Q: The target is an ABC transporter substrate-binding protein from the Acinetobacter calcoaceticus/baumannii complex, possibly a single domain of it: AWESAICVNKVELEKRKLPIPKTWEVLTNPNYKNLIVMPNPASSGTGYLDVTAWMQIWGEKQAWDYMQALDQNISQYPHSGSKPCKRAAQGEIPIGISFGYPA

The starting nanobody, numbered sequentially, is: EVQLVESGGGLVQPGGSLRLSCTTSTSLSSINVLGWYRQAPGKQRELVASIKTDGTTNYADSMKGRFTISRDNARNTVFLEMNNLTTEDTAVYYCNAILERGLLTLSFYWGQGTQVTVSS

Computed backbone of the complex, before any changes:
Amino acid sequence: AWESAICVNKVELEKRKLPIPKTWEVLTNPNYKNLIVMPNPASSGTGYLDVTAWMQIWGEKQAWDYMQALDQNISQYPHSGSKPCKRAAQGEIPIGISFGYPA
Amino acid sequence: EVQLVESGGGLVQPGGSLRLSCTTSTSLSSINVLGWYRQAPGKQRELVASIKTDGTTNYADSMKGRFTISRDNARNTVFLEMNNLTTEDTAVYYCNAILERGLLTLSFYWGQGTQVTVSS
């Protein structure tokens, strides 16, 4: 099985007076501008799989619209599926999207 | 843990039809989204179709109405009906389940795949 997870640093969100996201959809809210990190979908297999998962859930058109809106909130697109949640845990950013194969 | 078992693959001539089945180890109503993917040699796995618990379906544009996803909740089975097959449809077809696990985690489960070969 694979997992895609949103990881939050509650302290960093509280400092910015921002709500803890409760759904995948709210990550497109512009209040999160530059506060999200996710794997690069163009250059990494894990980022590509995130995109295909959104297509499976919402369909191609809505997934495209979601990605365009989300892009405004992404500060970095690392080539590693695990780095976004590590950076969130370390307090470098408040929100990470990580993709991996759970043990 | 969700187990998925595909069946119904095989060799078919161009223009032919095939119906794939995927039986799940848990109730289909407990799975948020079911889908079919395919992977041709040397290519990335790509979404073919998906179906939600409420019956809403989505299809990749390239299927152009040739494929139909459906579900039978009583038998814990999801189907992919494939018509007007061409050699470009040759691939391993995988059943997939997405479950929402707690807050903001998506778990993905895959079947073993079933081979579809379109050849004259």
């Amino acid at each position: 099985a694979w997992e895609s997870a949103i990881c939050v640093n509650k302290v960093e969100l509280e400092k910015r007076k921002l709500p803890i996201p409760k759904t995948w959809e709210v990550l497109t809210n512009p209040n999160y501008k530059n506060l999200i990190v996710m794997p690069n979908p163009a250059s990494s297999g894990t980022g590509y799989l995130d995109v295909t998962a959104w297509m499976q859930i919402w369909g191609e058109k809505q997934a495209w619209d979601y990605m365009q809106a989300l892009d405004q909130n992404i500060s970095q697109y690392p080539h590693s599926g695990s780095k976004p949640c590590k950076r969130a845990a370390q307090g470098e950013i408040p929100i990470g999207i990580s993709f991996g194969y759970p043990a | 843990e969700v187990q998925l078992v595909e069946s119904g693959g095989g060799l078919v001539q161009p223009g032919g039809s095939l119906r794939l089945s995927c039986t799940t180890s848990t109730s289909l109503s407990s799975i948020n989204v079911l889908g079919w993917y395919r992977q041709a040699p040397g290519k990335q796995r790509e979404l073919v179709a998906s179906i939600k618990t409420d019956g809403t379906t989505n299809y990749a544009d390239s299927m152009k109405g040739r494929f139909t996803i459906s579900r039978d909740n009583a038998r814990n089975t999801v189907f992919l009906e494939m018509n007007n097959l061409t050699t470009e449809d040759t691939a391993v077809y995988y059943c997939n389940a997405i479950l929402e696990r707690g807050l903001l985690t998506l778990s993905f489960y895959w079947g073993q795949g079933t081979q579809v070969t379109v050849s004259s």

All structures and binding effects here come from computation rather than measurement.

The first mutation is L34A, in CDR1, where the binder's Leu34 only grazes the target's Gln56. Keep or toss, binding-wise?

A: Toss; predicted binding worsens, and the starting design remains the reference. The variant has no reliable pose. Such a marginal contact hardly explains this, but position 34 usually points into a nanobody's core, so alanine may leave a cavity beneath the binding face.

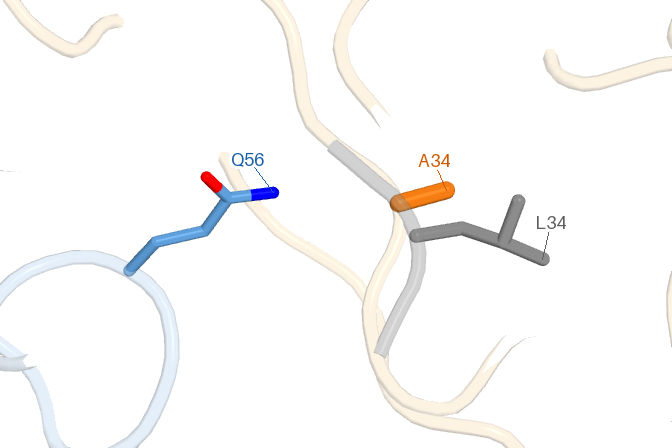
L34A beside the target's Gln56, with the old side chain gray, the new one orange and target residues blue. These views use one predicted model apiece and draw its polar contacts as dashes; the discussion ignores those that don't recur across predictions.

Q: Next is K52L/F108Y. In CDR2, Lys52 hydrogen-bonds to the backbone of the target's Ile57. In CDR3, Phe108 pairs its backbone with the target's Trp2 and packs against Trp2, Glu3, Ser4, Ala53 and Phe99. True or false: this makes the nanobody a weaker binder.

A: True, it is predicted to become weaker, with an uncertain placement on the target. Leucine cannot donate lysine's side-chain hydrogen bond, and tyrosine's hydroxyl may crowd the site around 108. Either could be responsible.

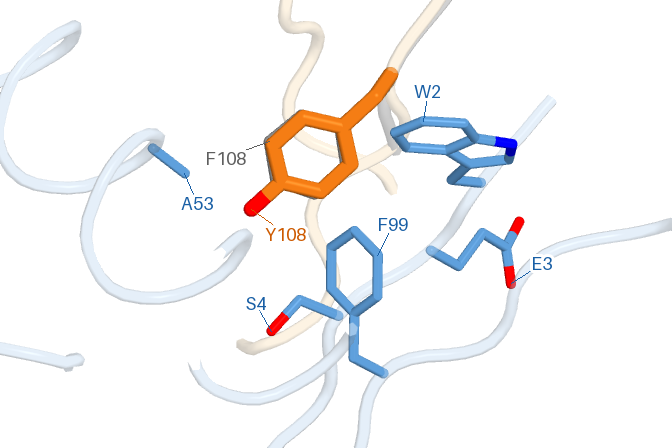
F108Y with the target's Trp2, Glu3, Ser4, Ala53 and Phe99.

Q: L103Y/F108H changes that same phenylalanine along with CDR3's Leu103, which just brushes the target's Lys22. How should it rank against the reference?

A: Far above it in predicted binding, so it becomes the reference. Tyr103 packs against the target's Val8 and Ile20 and hydrogen-bonds to the backbone of Pro21. His108 retains the backbone pairing and most of the packing, and adds a hydrogen bond to the target's Ser4. The binder's Leu104 and Leu106 also gain contact with the target's Trp24 and Ser4, respectively. Both new rings combine packing with a polar group, which probably suits these sites, though their contributions cannot be separated.

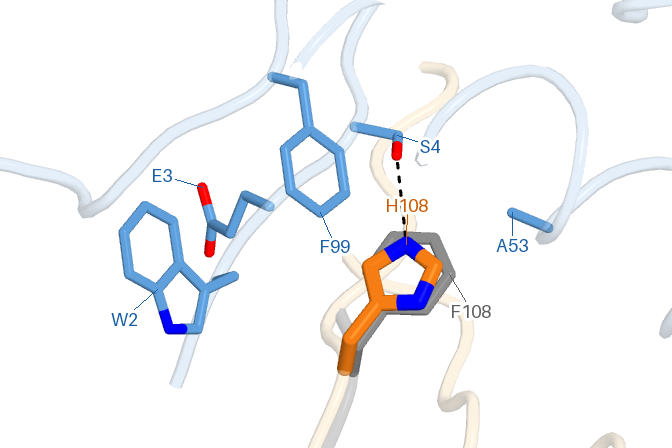
F108H among the target's Trp2, Glu3, Ser4, Ala53 and Phe99.

Q: The binder's Leu104 forms a backbone-to-backbone hydrogen bond with the target's Ile6 and rests against Ile6, Lys22, Thr23 and Trp24. How would you describe the impact of L104P on binding?

A: Strongly negative, most likely; the model finds no convincing complex. Proline lacks an amide hydrogen and restricts the backbone, so it probably disrupts the way CDR3 lies alongside the target's strand.

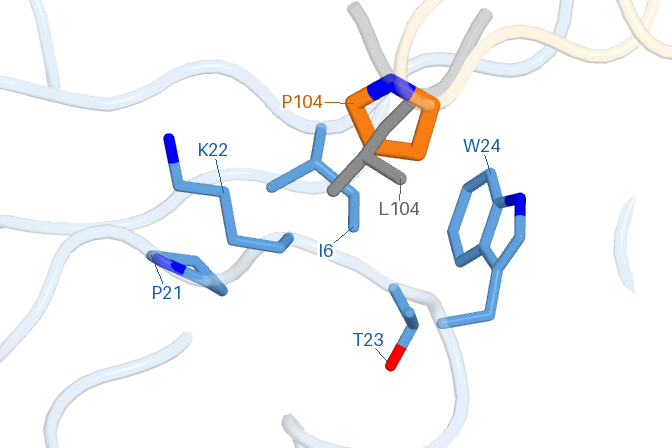
L104P with the target's Ile6 and Pro21 through Trp24.

Q: Gly35, in CDR1, makes only glancing contact with the target's Gln56. Estimate whether G35P improves, impairs or maintains binding.

A: It likely impairs binding severely, and no dependable pose emerges. This glycine sits in a strand of the nanobody's fold, which proline may distort right next to the target's helix.

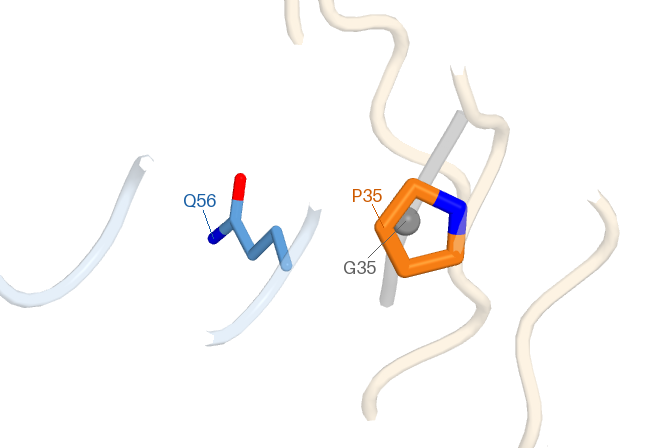
G35P near the target's Gln56.

Q: The binder's Tyr103 contacts the target's Val8 and Ile20 and hydrogen-bonds to the Pro21 backbone. Y103W: keep or toss?

A: Toss; predicted binding worsens greatly. Trp103 loses all three contacts and merely skims the target's Lys22, while the binder's Leu104 loses its packing on Trp24. Being aromatic seems insufficient: tyrosine's shape and terminal hydroxyl apparently fit where the broader indole does not.

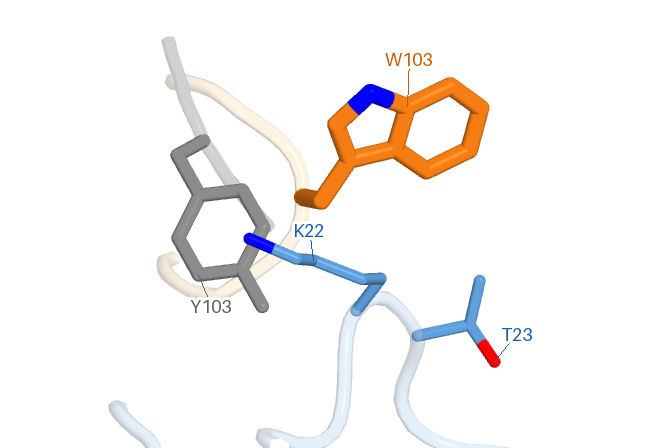
Y103W near the target's Lys22 and Thr23, with the old binder laid onto the new pose.

Q: Tyr109, late in CDR3, lies against the target's Ala1. True or false: Y109K weakens binding.

A: True, the prediction is a weaker binder. Lys109 still touches Ala1, but the binder's Leu106 loses contact with the target's Ser4, and Ser107 loses its hydrogen bond to Glu3. The ring may steady this stretch of CDR3 better than a flexible lysine can.

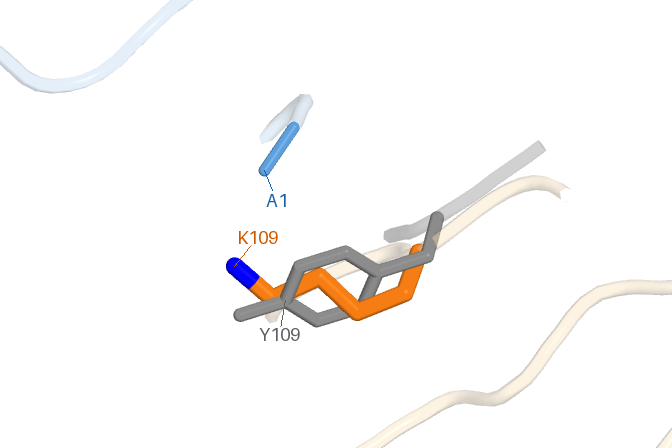
Y109K beside the target's Ala1.

Q: Y103L/S107K replaces the tyrosine that meets the target's Val8, Ile20 and Pro21, and the serine that hydrogen-bonds to its Glu3. Where does it rank against the reference?

A: Below the reference, by prediction. Leu103 only grazes the target's Lys22, and Lys107 grazes Trp2 without forming a salt bridge to Glu3. The binder's Leu104 and Thr105 also lose their packing on the target's Trp24 and Ala5, respectively. This is consistent with Tyr103 anchoring the loop, although the lysine may share the blame.

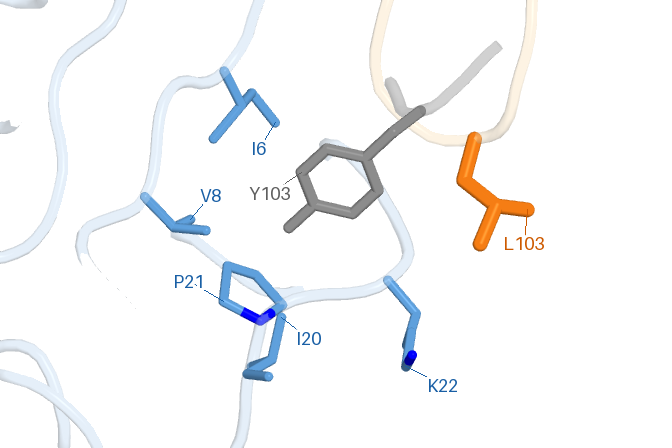
Y103L with the target's Ile6, Val8, Ile20, Pro21 and Lys22.

Q: Back to the binder's Gly35 and its faint contact with the target's Gln56. What impact does G35Y have on binding?

A: A very negative one, most likely, with no trustworthy pose. A large ring probably has no room between the nanobody and the target's helix. Together with the proline result, this suggests that glycine is valuable for taking up little space and leaving the strand undisturbed.

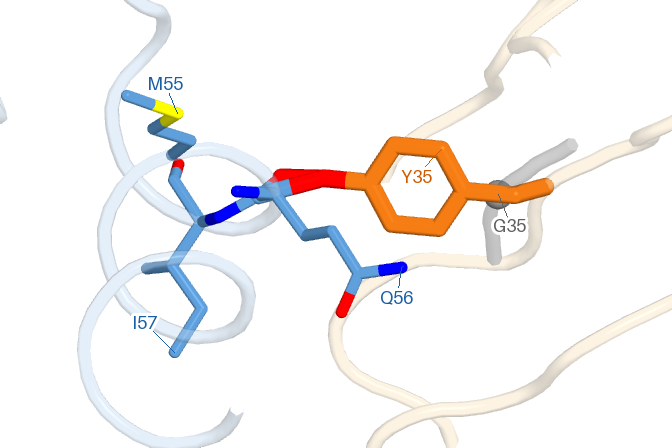
G35Y with the target's Met55, Gln56 and Ile57.

Q: The binder's Thr105 packs against the target's Glu3 and Ala5. His108 pairs with the Trp2 backbone, hydrogen-bonds to Ser4 and contacts Trp2, Glu3, Ala53 and Phe99. Does T105I/H108Y improve, impair or maintain binding?

A: It likely impairs binding badly, and the model cannot place the nanobody with confidence. Isoleucine trades a hydroxyl for nonpolar bulk, and tyrosine is longer than histidine. Both designs carrying Tyr108 fare poorly, hinting at limited space, but each includes another mutation.

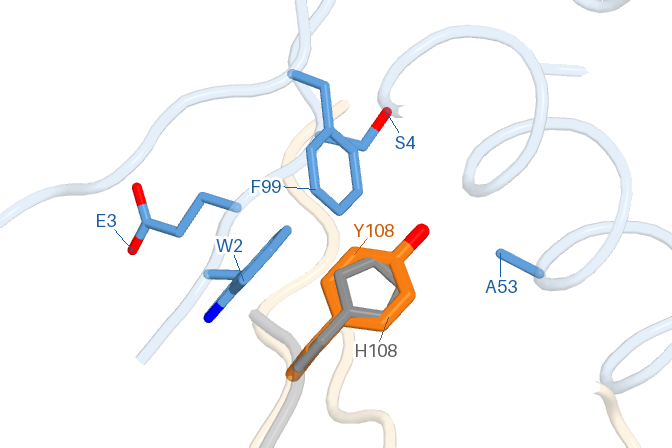
H108Y with the target's Trp2, Glu3, Ser4, Ala53 and Phe99.

Q: T105D/S107R changes two binder residues beside the target's Glu3: Thr105 packs against it and Ala5, and Ser107 hydrogen-bonds to it. Keep or toss?

A: Toss; predicted binding drops sharply, and no clear pose remains. Aspartate may be repelled by Glu3 and favors strand geometry less than threonine does. Arginine could complement Glu3 in principle, but it may be too long here. The two effects cannot be untangled.

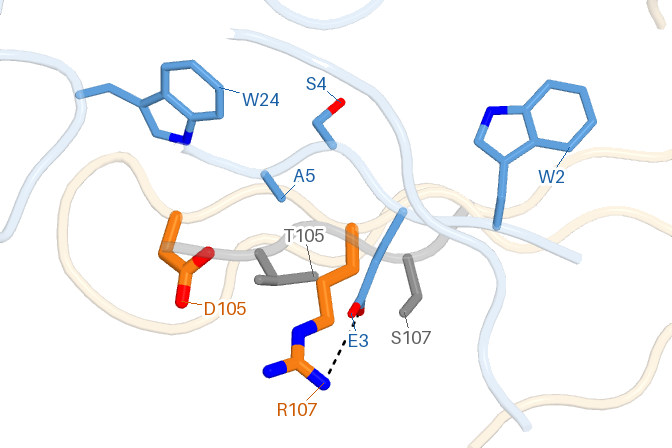
T105D/S107R along the target's Trp2 through Ala5, with Trp24.

Q: Asn96, at the base of CDR3, hydrogen-bonds to the target's Gln56. True or false: N96A makes a weaker binder.

A: True, it is expected to bind more weakly. The backbones of the binder's Ala96 and Val33 now hydrogen-bond to Gln56, but apparently do not replace the asparagine's amide. The binder's Leu106 loses contact with the target's Ser4, and Asp61 loses both a backbone hydrogen bond and a like-charge approach to the target's Glu60, suggesting a wider shift.

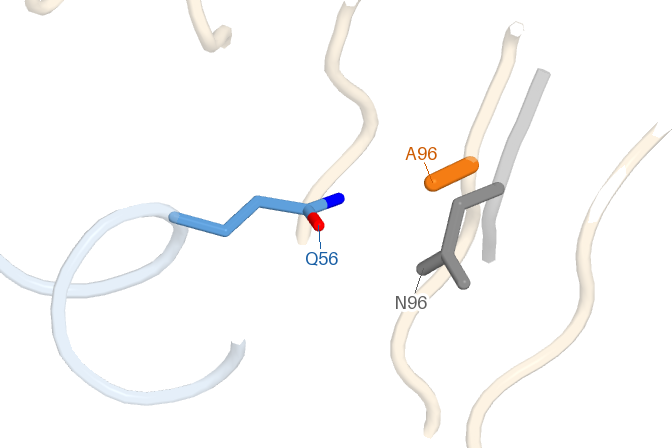
N96A beside the target's Gln56.

Q: The binder's Leu106 pairs its backbone with the target's Ser4 and packs against Ser4, Trp24 and Ile57. How should L106R rank against the reference?

A: Above it in predicted binding, so it is the new reference, carrying Tyr103, Arg106 and His108. Arg106 preserves the backbone pairing and the contacts with Trp24 and Ile57. The binder's Leu104 swaps packing on Trp24 for a backbone hydrogen bond to it, His108 gains packing on Ser4, and Ser107 loses its bond to Glu3. Arginine's long stem can plausibly pack like leucine while its charged tip stays hydrated. No salt bridge appears, and the contacts only partly explain the gain.

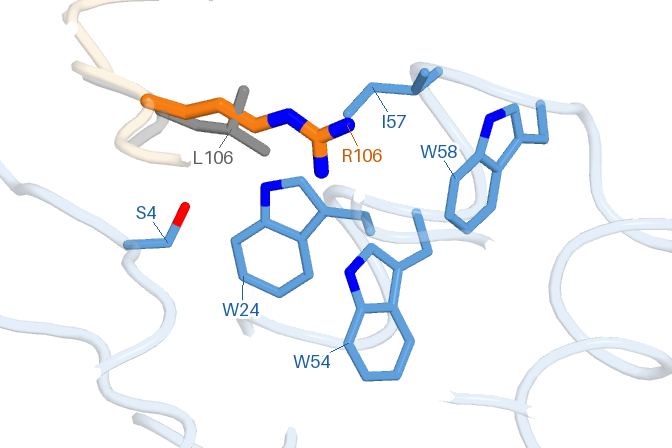
L106R with the target's Ser4, Trp24, Trp54, Ile57 and Trp58.

Q: Ile98, in CDR3, sits against Ala53, Gln56 and Ile57 on the target's helix. How would you describe the impact of I98T?

A: Heavily negative, most likely. Thr98 keeps only a faint contact with Gln56. The binder's Val33, Tyr37 and His108 lose packing on the target's Ile57, Thr52 and Ser4, respectively, though Leu104 regains it on Trp24. A smaller, polar side chain probably underfills this largely hydrophobic patch and loosens its neighbors.

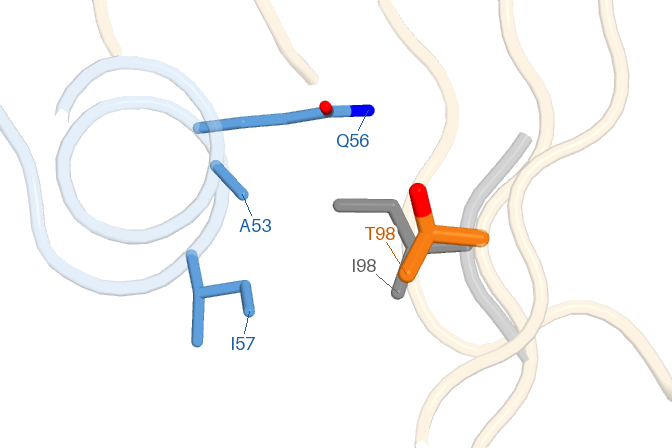
I98T with the target's Ala53, Gln56 and Ile57.

Q: Tyr59, in CDR2, has no consistent contact with the target. Estimate whether Y59Q improves, impairs or maintains binding.

A: It likely maintains binding, and the reference stays as it is. Gln59 has no lasting contact either, so this binder position appears to lie outside the interface.

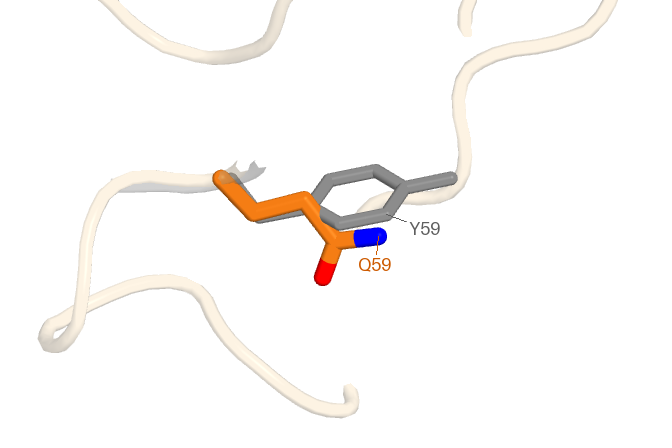
Y59Q, with no target residue close enough to be drawn.

Q: The binder's Leu104 has backbone hydrogen bonds to the target's Ile6 and Trp24 and packs against Ile6, Lys22 and Thr23, while Tyr109 touches Ala1. L104V/Y109L: keep or toss?

A: Toss; modelled binding is much worse. Both new side chains retain their packing partners, but Val104 loses the backbone pairing with Ile6. The binder's Tyr103 lets go of the target's Ile20 and Pro21, and Thr105 of Ala5. Valine's branching close to the backbone may shift the loop, though losing the ring at 109 could also contribute.

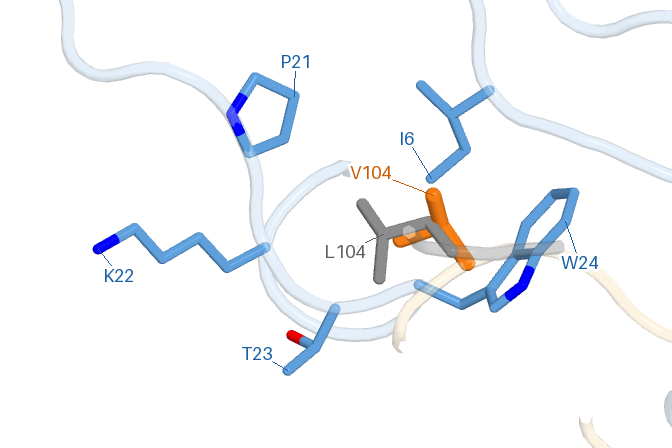
L104V with the target's Ile6 and Pro21 through Trp24.

Q: Y59W/I98T changes the binder's Tyr59, which has no steady contact, and Ile98, which packs against the target's Ala53, Gln56 and Ile57. True or false: binding weakens.

A: True, it is predicted to become far weaker. Trp59 only brushes the target's Glu60. Thr98 now hydrogen-bonds to Gln56, and the binder's Asn58 to that residue's backbone, but Val33 and His108 again lose packing on the target's Ile57 and Ser4. Since I98T alone is similarly damaging, it is the probable cause, and the added hydrogen bonds seem a poor substitute for hydrophobic packing.

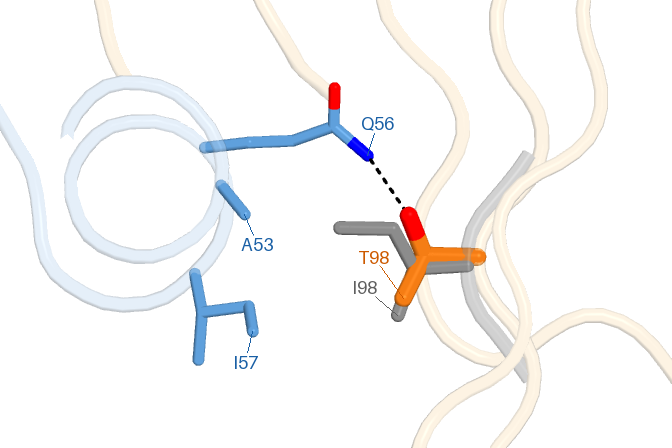
I98T, from the Y59W/I98T design, with the target's Ala53, Gln56 and Ile57.

Q: The binder's His108 pairs with the backbone of the target's Trp2, hydrogen-bonds to Ser4 and packs against Trp2, Glu3, Ser4 and Phe99. How should H108K rank against the reference?

A: Far below it in the predictions, with no credible pose. Phenylalanine and histidine both sit well in modelled complexes, so the site probably prefers a compact, flat ring to a flexible, charged chain.

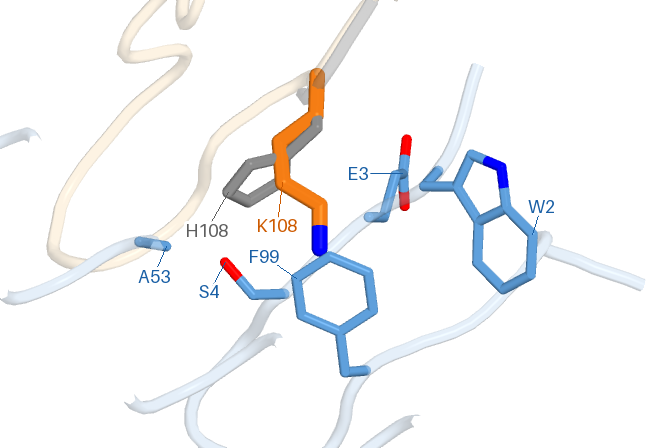
H108K with the target's Trp2, Glu3, Ser4, Ala53 and Phe99, the variant laid onto the earlier design's pose.

Q: Which design is best overall?

A: The one carrying L103Y/L106R/F108H, which has a confidently modelled interface and is predicted to bind far better than the start: EVQLVESGGGLVQPGGSLRLSCTTSTSLSSINVLGWYRQAPGKQRELVASIKTDGTTNYADSMKGRFTISRDNARNTVFLEMNNLTTEDTAVYYCNAILERGYLTRSHYWGQGTQVTVSS

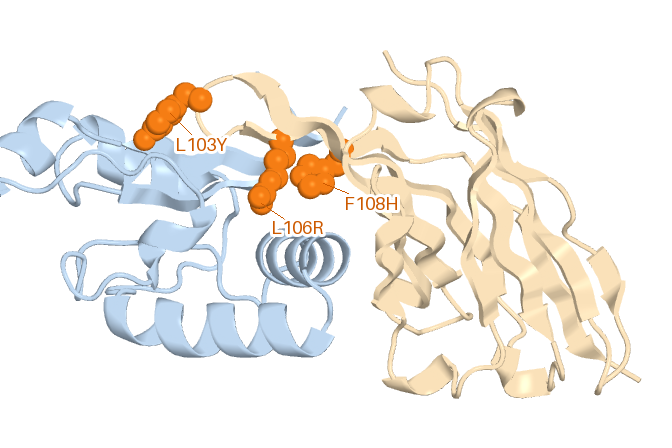
The whole final complex, with the target pale blue, the binder pale orange and the side chains that differ from the start as orange spheres.

Q: What does this target want from a binder?

A: The predictions favor a CDR3 that runs alongside the target's N-terminal strand, with the backbones of binder residues 104, 106 and 108 pairing with Ile6, Ser4 and Trp2. They favor tyrosine at 103 to reach the target's Val8, Ile20 and Pro21, leucine at 104, arginine at 106 against Trp24 and Ile57, and a compact ring at 108, where histidine can also hydrogen-bond to Ser4. Tyr109 is worth retaining. So are the binder's Thr105 and Ser107, though these change only in paired mutations.

On the target's helix, the predictions favor hydrophobic Ile98 against Ala53, Gln56 and Ile57, and Asn96 hydrogen-bonding to Gln56. The binder's Val33, Tyr37, Leu47, Ser50 and Lys52 also contact this helix, with Leu34 and Gly35 probably providing support and clearance. Position 59 tolerates glutamine.

The models disfavor proline at binder positions 35 and 104, bulk at 35, tryptophan at 103, shrinking 34, 96 or 98, and lysine at 108 or 109.